# Nanobody substitutions against a Bacteroidota UPF0311 protein

The target is the UPF0311 protein SAMN04487902_104264 from Bacteroidota.

Target sequence: MKKLLFTALLTALTLNVSAQSYPPKFTPELEFALQLKVTLGEAFGIDNTQHGRRTVIPITGGTFEGPLLKGTIINGGADYQLNTENRTELEAIYCIKTDDGIYIHVRNRGIIANGKDADGKPSFYFRAAPQFEAPADSKYGWLNNALFVCAPEFSSEFKGIVLNVWKVK

Starting nanobody: EVQLVESGGGLVQAGGSLGLSCSASGLSFSFYSMGWYRQAPGKQREFVARIEPDGETNYADTVKGRFTISRDNAKNTVYLQMNSLKPEDTAVYYCSSEFLNTEEYWGQGTLVTVSS

Predicted complex (target, then binder):
Amino acid sequence: MKKLLFTALLTALTLNVSAQSYPPKFTPELEFALQLKVTLGEAFGIDNTQHGRRTVIPITGGTFEGPLLKGTIINGGADYQLNTENRTELEAIYCIKTDDGIYIHVRNRGIIANGKDADGKPSFYFRAAPQFEAPADSKYGWLNNALFVCAPEFSSEFKGIVLNVWKVK
Amino acid sequence: EVQLVESGGGLVQAGGSLGLSCSASGLSFSFYSMGWYRQAPGKQREFVARIEPDGETNYADTVKGRFTISRDNAKNTVYLQMNSLKPEDTAVYYCSSEFLNTEEYWGQGTLVTVSS
């Protein structure tokens, strides 16, 4: 028991010294904001542009729901991807409409990075940071004044992409 | 336009191993679920394995523990490693892709023959 306490204390002391050099006292927290279920049209590509390959994925509709808002996704936007050797940059530009009739503009920028983990196995990183523009005098105006992060959820049942969005507290 | 091209098929002895690959072109590969199906003569096409963009896998019960599906999104390629092959694994193997459960694309297939 004393030897285990001494070993644990030494380990904790070592970690504390390293931690006090770097880990900040504040760690941001995430609060779930909404899930979007986005239906997509047929993608098309523009090869060999001055920036790489452009892939365009039309957005045709869908629904969204969260604790403070729900509604539908407006047909007519798209994800304007830029494909390069090691990564894809995403920029989805579209609108949503709340069930009480308010339109919200969405610009969702993100990356997909393909690499290797510490064991040399292929890895997959897909994260985004959506920006919202809601009427400031609506009950959705809080969307304008926060930062958000977004991650996909892959499912065999939904025909489209499922995106989960958290507010950074 | 998506094009899928399988390779690696051939003749192999029972108990042996064979690796298949499938190259995809024409799309943002990272949004596609990729899969392998097979069709033996006179049989219906059957599911073998599936891999999601994030690397999650699913296998038919008949191949679990013997076959491994993997993908390399940077190379637009999906692989099927087949070990402990049996004569009943003899089939044409088809690569498939599915864009977020909406559109399906198929390769032309590659023949795998497992001799006893």

Every structure and outcome here is predicted by computer, not measured in an experiment.

## Serine 30 to threonine

Problem: The nanobody's Ser30, in CDR1, rests against the target's Ile112. What does changing serine 30 to threonine do?

Solution: Predicted affinity is essentially unchanged, and the starting design remains the current lead. Thr30 also meets Ile112, so its extra methyl group seems to add little.

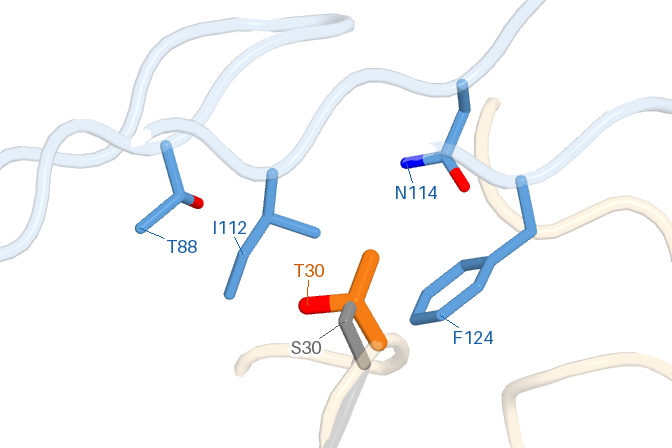
Serine 30 to threonine, with the old side chain gray, the new one orange, and target Thr88, Ile112, Asn114 and Phe124 blue. Throughout, dashed lines are the polar contacts of just the one model drawn; the text follows the consensus of the predictions, so the two can differ.

## Proline 53 to valine

Problem: In CDR2, Pro53 lies against the target's Phe124 and Phe154. How does proline 53 to valine fare?

Solution: It is expected to reduce affinity. The mutant cannot be placed reliably on the target, but proline's rigid ring may shape the loop to fit these aromatics.

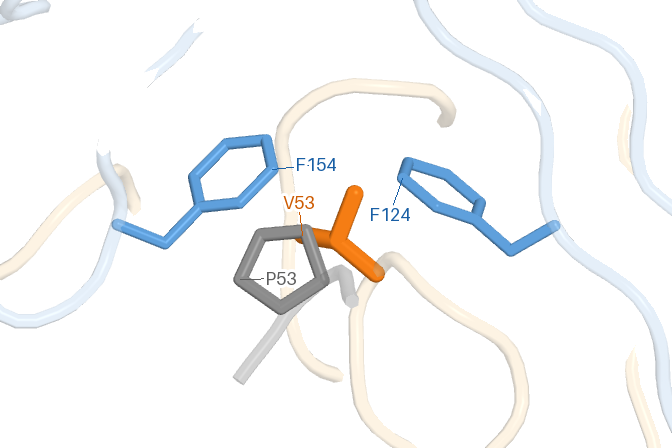
Proline 53 to valine, beside target Phe124 and Phe154.

## Serine 28 and proline 53 to phenylalanine

Problem: The binder's Ser28 hydrogen-bonds to target Gln81, while Pro53 touches target Phe124 and Phe154. What if both become phenylalanine?

Solution: The pair is expected to reduce affinity sharply. No dependable pose emerges, so crowding by the large rings is only a possibility.

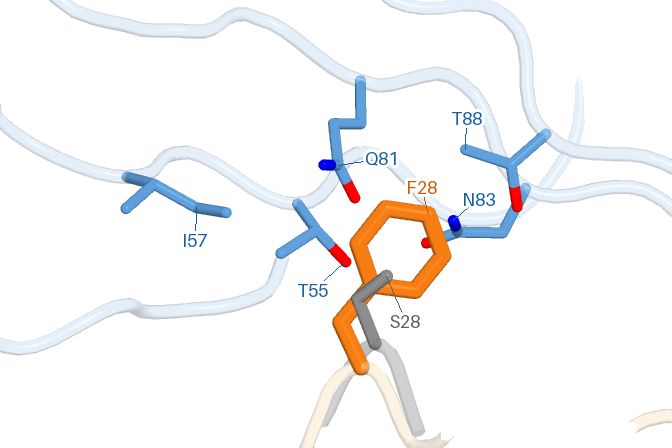
Serine 28 to phenylalanine, overlaid on the earlier pose near target Ile57, Gln81 and Asn83.

## Serine 30 to isoleucine, asparagine 101 to valine

Problem: Binder Ser30 touches target Ile112. In CDR3, Asn101 hydrogen-bonds to the target backbone at Ser155 and Phe158. What follows from serine 30 to isoleucine with asparagine 101 to valine?

Solution: Expected affinity is greatly reduced, and the binding geometry is uncertain. Valine's side chain cannot form hydrogen bonds, which may contribute, though either substitution could be responsible.

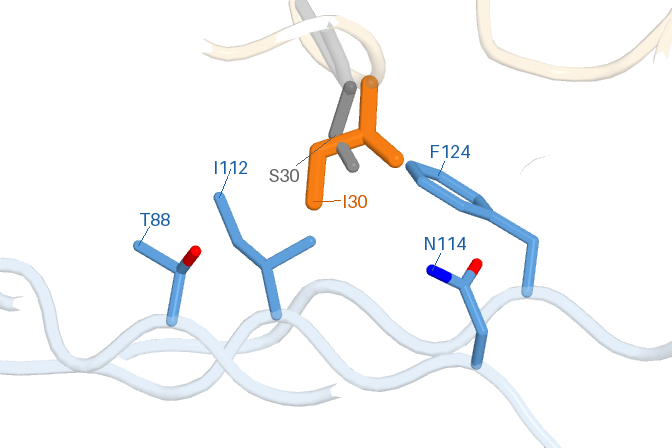
Serine 30 to isoleucine, near target Thr88, Ile112, Asn114 and Phe124.

## Phenylalanine 29 to tyrosine, phenylalanine 31 to isoleucine

Problem: In CDR1, Phe29 has no stable partner, while Phe31 touches target Ile57, Leu90, Ile112, Phe126 and Ile161. How does phenylalanine 29 to tyrosine fare alongside phenylalanine 31 to isoleucine?

Solution: This mutant is expected to enhance affinity and becomes the current lead. Tyr29 meets target Ala43 and Ile57, while Ile31 settles against Ile112, Phe124, Phe126 and Phe154. Binder Glu52 also reaches target Phe154, although CDR3 gives up some contacts. Two CDR1 side chains now share the hydrophobic surface, which may explain the pair's advantage.

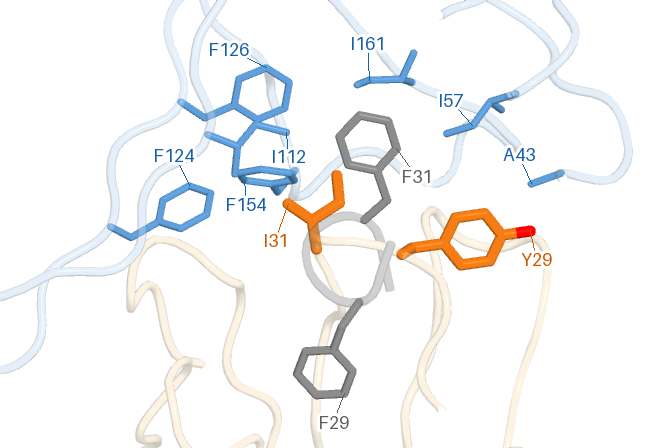
Phenylalanine 29 to tyrosine and phenylalanine 31 to isoleucine, with target Ala43, Ile57, Ile112, Phe124, Phe126 and Phe154.

## Threonine 102 to glycine

Problem: Thr102 in CDR3 leans on the target's Lys159. What is the effect of threonine 102 to glycine?

Solution: The substitution is expected to enhance affinity and joins the current lead. Gly102 only grazes Lys159, but binder Glu98 now forms a salt bridge with that lysine. Binder Leu100 and Asn101 take over from Phe99 against target Leu40, while some other contacts lapse. Glycine's small size and flexibility probably let the loop rearrange.

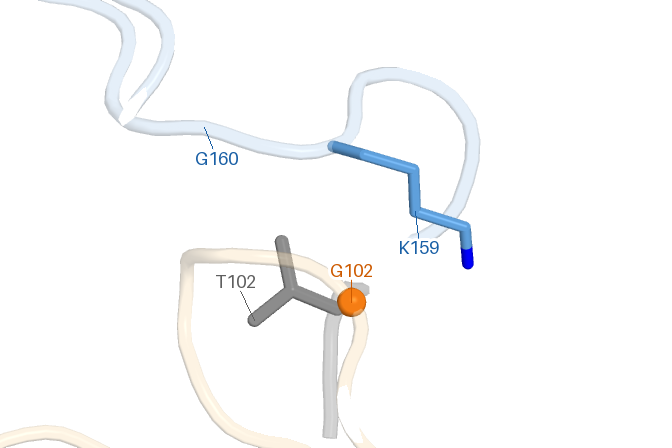
Threonine 102 to glycine, beside target Lys159 and Gly160.

## Proline 53 to phenylalanine

Problem: Binder Pro53 still sits against target Phe124 and Phe154. What does proline 53 to phenylalanine do alone?

Solution: It is expected to reduce affinity greatly. Phe53 keeps Phe124 but loses Phe154. Together with the valine result, this suggests that proline's compact shape matters more than hydrophobicity alone.

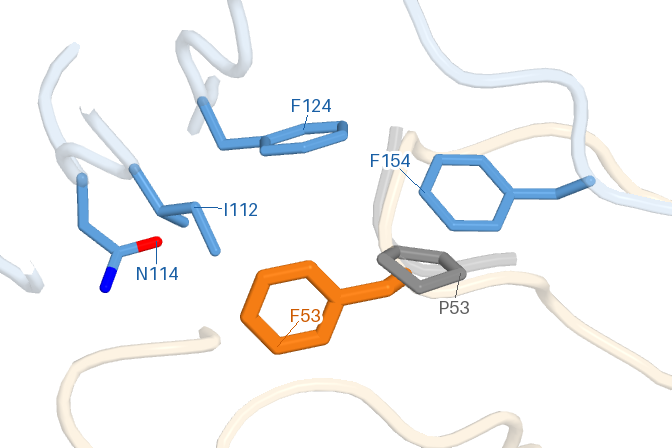
Proline 53 to phenylalanine, near target Ile112, Asn114, Phe124 and Phe154.

## Glutamate 98 to aspartate, leucine 100 to valine, glutamate 103 to arginine

Problem: In CDR3, Glu98 pairs with target Lys159, Leu100 touches target Leu40 and Ile161, and Glu103 sits near the target's like-charged Glu42. What if they become aspartate, valine and arginine, respectively?

Solution: Predicted affinity falls steeply. Arg103 forms a salt bridge with Glu42, but Asp98 loses Lys159, Val100 merely brushes Leu40, and the nanobody shifts, shedding CDR1 contacts. Those losses apparently outweigh the new charge pair.

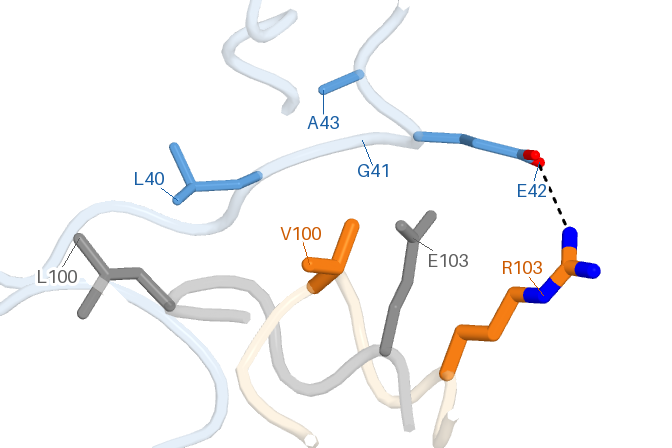
Leucine 100 to valine and glutamate 103 to arginine near target Leu40 and Glu42, with the old binder overlaid on the new pose.

## Tyrosine 29 to threonine

Problem: In the current lead, Tyr29 contacts target Ala43 and Ile57 and hydrogen-bonds to the backbone of Gly41. How does tyrosine 29 to threonine compare?

Solution: A large reduction in affinity is expected. There is no trustworthy pose, but threonine is probably too short to put its hydroxyl where tyrosine does.

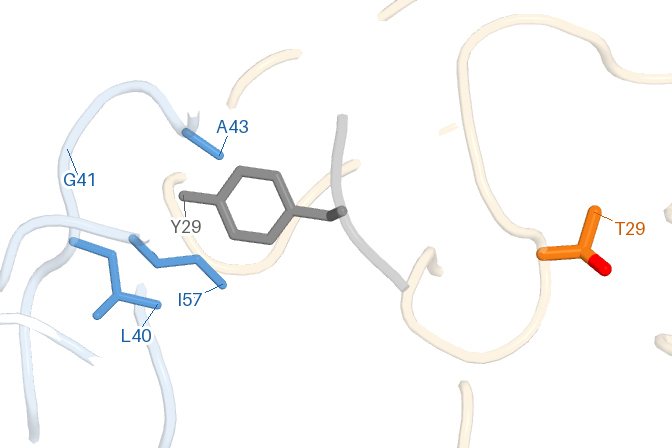
Tyrosine 29 to threonine, overlaid on the earlier pose near target Leu40, Gly41, Ala43 and Ile57.

## Tyrosine 29 to phenylalanine

Problem: Changing tyrosine 29 to phenylalanine keeps the ring and removes the hydroxyl from the side chain facing target Gly41, Ala43 and Ile57. What happens?

Solution: This is expected to reduce affinity strongly. Phe29 makes no lasting target contact, and binder Ile31 loses target Phe154. The hydrogen bond to Gly41 likely holds the ring in place, which suggests tyrosine contributes to the earlier double mutant's gain.

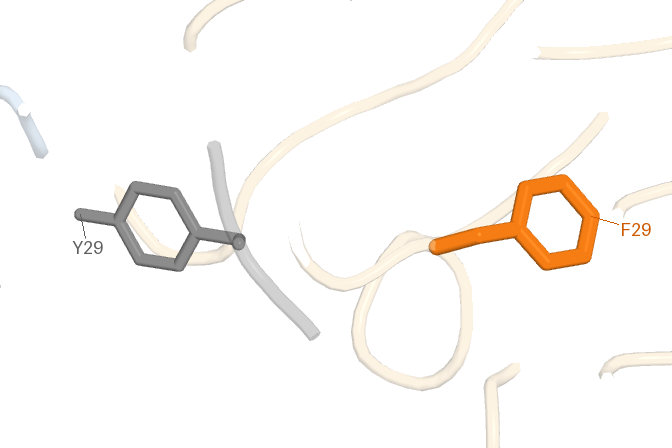
Tyrosine 29 to phenylalanine, with the old binder overlaid on the new pose and no target residue drawn.

## Leucine 100 to asparagine

Problem: Binder Leu100 touches target Leu40 and Ile161 and shares a backbone hydrogen bond with Gly160. What does leucine 100 to asparagine bring?

Solution: The mutant is expected to reduce affinity substantially. Asn100 keeps the backbone bond and adds another hydrogen bond to Gly160, but leaves Leu40 and Ile161. A polar contact seems a poor trade for hydrophobic packing here.

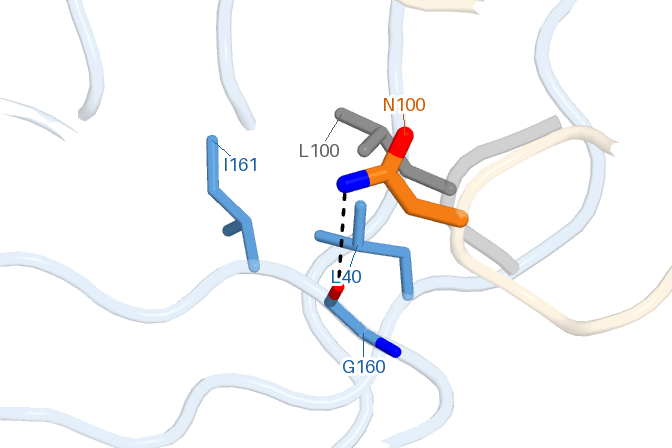
Leucine 100 to asparagine, beside target Leu40, Gly160 and Ile161.

## Glutamate 103 to tyrosine

Problem: Binder Glu103 and target Glu42 place negative charges close together. What comes of glutamate 103 to tyrosine?

Solution: Expected affinity is much reduced. Tyr103 lies against Glu42, but the nanobody moves and its Tyr29 loses target Ala43 and Ile57. As in the arginine-containing mutant, disturbing CDR1 may cost more than relieving repulsion gains.

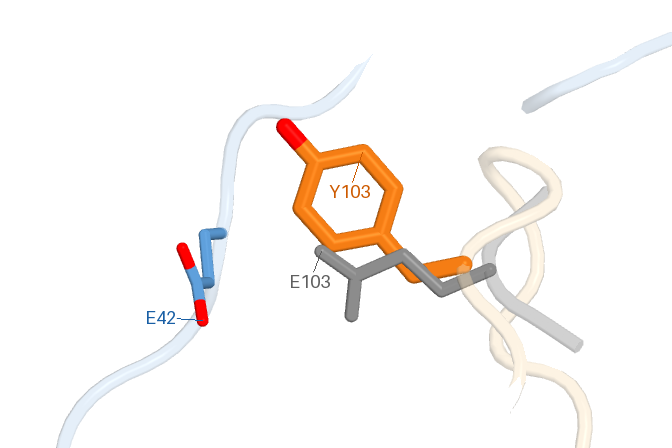
Glutamate 103 to tyrosine, beside target Glu42.

## Asparagine 101 to glutamine

Problem: Binder Asn101 now touches target Leu40 and hydrogen-bonds to the backbone of Gly41. What does asparagine 101 to glutamine, one carbon longer, do?

Solution: It is expected to reduce affinity. Gln101 retains Leu40 but loses the hydrogen bond, probably because its amide sits too far out.

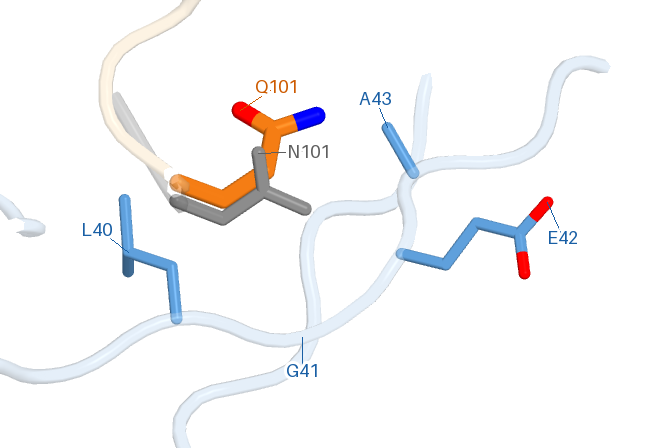
Asparagine 101 to glutamine, near target Leu40, Gly41, Glu42 and Ala43.

## Tyrosine 29 to asparagine, isoleucine 31 to valine, asparagine 101 to aspartate

Problem: Binder Tyr29 and Asn101 both bond to target Gly41, while Ile31 meets target Ile112, Phe124, Phe126 and Phe154. How does a mutant carrying Asn29, Val31 and Asp101 fare?

Solution: Reduced affinity is predicted. Both bonds to Gly41 disappear, and the smaller Val31 no longer reaches Phe124. Any of these losses could contribute.

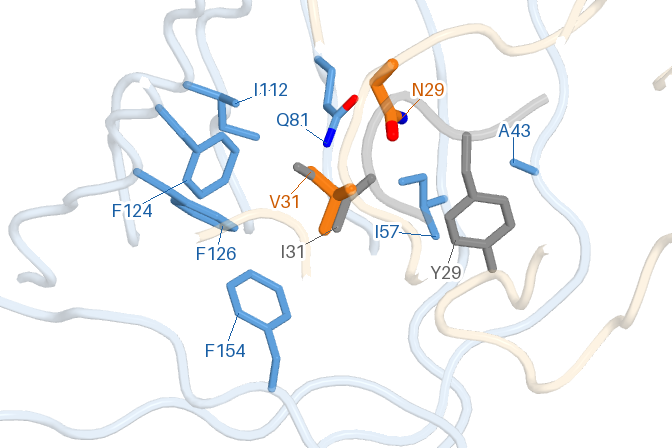
Tyrosine 29 to asparagine and isoleucine 31 to valine, with target Ala43, Ile57, Gln81, Ile112 and Phe124.

## Serine 28 to threonine, phenylalanine 99 to leucine, leucine 100 to phenylalanine

Problem: Binder Ser28 skims target Ala43 and Thr55, Phe99 has no consistent partner, and Leu100 touches target Leu40 and Ile161. What if they become threonine, leucine and phenylalanine, respectively?

Solution: Together they are expected to enhance affinity, and all three enter the current lead. Thr28 and Leu99 remain peripheral. Phe100 lies against target Phe154 and Gly160, preserving the backbone bond to Gly160, while binder Tyr29 gains target Leu40. The aromatic contact is a plausible contributor, but no mutant isolates it.

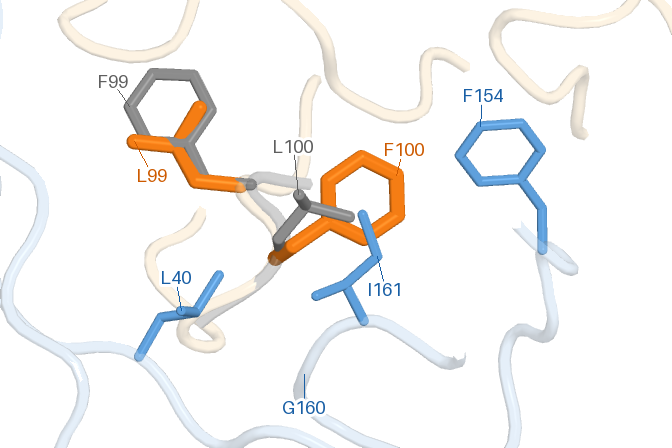
Phenylalanine 99 to leucine and leucine 100 to phenylalanine, near target Leu40, Phe154, Gly160 and Ile161.

## Tyrosine 29 to lysine, glutamate 52 to leucine

Problem: Binder Tyr29 engages target Leu40, Gly41, Ala43 and Ile57, and Glu52 rests on target Phe154. What results from tyrosine 29 to lysine with glutamate 52 to leucine?

Solution: These substitutions are expected to reduce affinity severely. Lys29 moves to target Asn83, Leu52 scarcely reaches Phe154, and in the altered pose binder Ile31 loses target Ile112, Phe124 and Phe126. Lost hydrophobic packing is the likely cost.

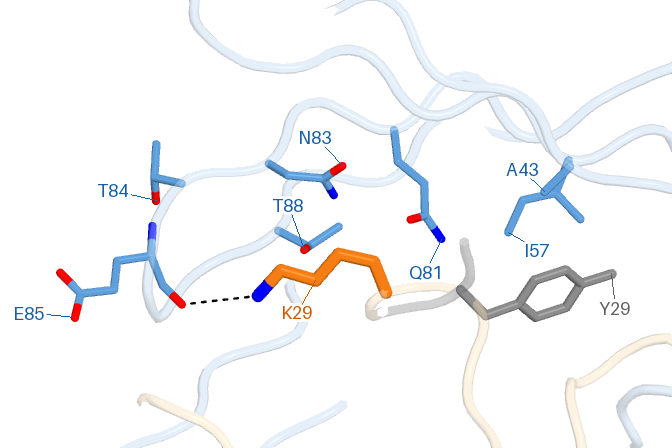
Tyrosine 29 to lysine, near target Ala43, Ile57, Gln81 and Asn83.

## Tyrosine 29 to tryptophan, serine 30 to threonine, phenylalanine 100 to methionine

Problem: Binder Tyr29 bonds to target Gly41, Ser30 lightly contacts target Ile112 and nearby residues, and Phe100 meets target Phe154 and Gly160. How do tryptophan, threonine and methionine fare in their respective places?

Solution: Predicted affinity drops far below the current lead's. Met100 preserves its predecessor's contacts, but Trp29 finds no stable partner and the pose changes. Given threonine's earlier neutrality at position 30, tryptophan is the main suspect, though it is not tested alone.

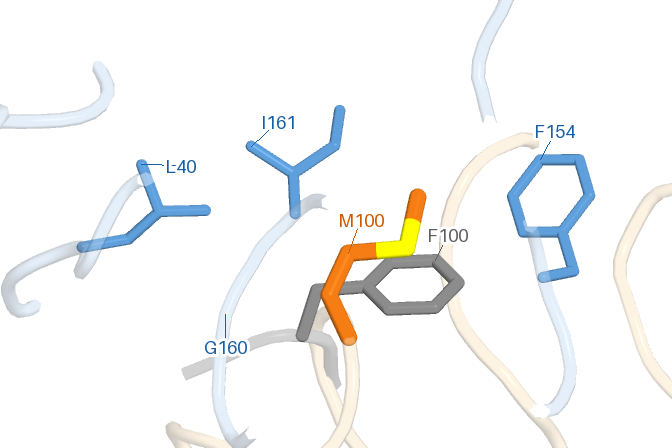
Phenylalanine 100 to methionine, near target Leu40, Phe154, Gly160 and Ile161.

## Tyrosine 29 and isoleucine 31 to phenylalanine, phenylalanine 100 to leucine

Problem: Binder Tyr29 bonds to target Gly41, while Ile31 and Phe100 share target Phe154. What happens on restoring the original Phe29, Phe31 and Leu100?

Solution: The reversal is expected to reduce affinity greatly. Phe31 finds hydrophobic partners, including target Leu40 and Ile57, but Phe29 disengages and neither Phe31 nor Leu100 holds Phe154. The nanobody shifts and its Asn101 also loses Gly41, suggesting that the two loops' contacts depend on each other.

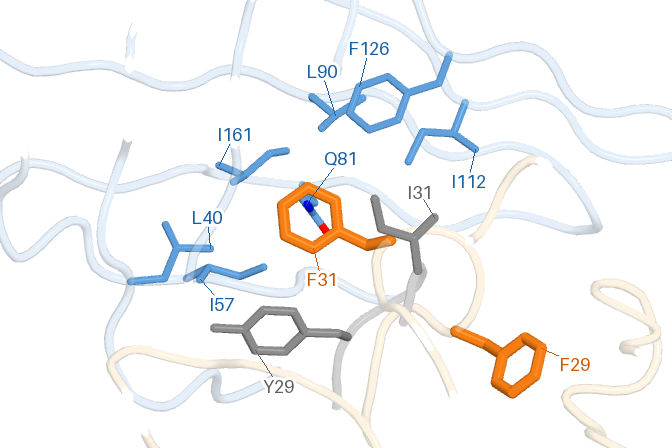
Tyrosine 29 and isoleucine 31 to phenylalanine, with target Leu40, Ile57, Ile112, Phe126 and Ile161.

## The best design

The best design carries serine 28 to threonine, phenylalanine 29 to tyrosine, phenylalanine 31 to isoleucine, phenylalanine 99 to leucine, leucine 100 to phenylalanine and threonine 102 to glycine. Its interface is confidently modelled, and its predicted affinity is far above the starting nanobody's.

Final sequence: EVQLVESGGGLVQAGGSLGLSCSASGLTYSIYSMGWYRQAPGKQREFVARIEPDGETNYADTVKGRFTISRDNAKNTVYLQMNSLKPEDTAVYYCSSELFNGEEYWGQGTLVTVSS

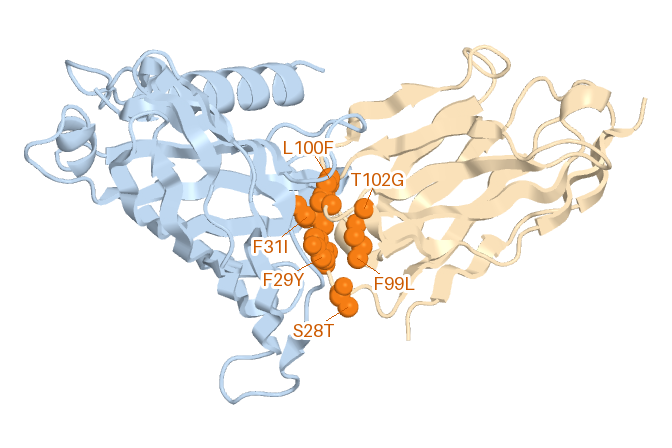
The final complex, with the target pale blue, the binder pale orange and the substituted side chains as orange spheres.

## What this target wants

The predictions favor hydrophobic packing secured by hydrogen bonds to the target's backbone. The clearest preference is tyrosine at binder position 29, whose ring covers target Leu40, Ala43 and Ile57 while its hydroxyl reaches Gly41. Asparagine at 101 appears to have the length needed to bond to that same glycine.

Around target Phe124 and Phe154, the predictions favor compact proline at binder position 53. Isoleucine at 31 and phenylalanine at 100 complete this hydrophobic cluster, although each arrives with other substitutions. Glycine at 102 is favored on its own, apparently letting binder Glu98 pair with target Lys159.

They argue against replacing the binder's Tyr29 or Pro53, putting polar asparagine at 100, or lengthening Asn101. Even Glu103, despite its like-charged neighbor on the target, seems best left alone: both mutants that replace it shift the pose and lose CDR1 contacts.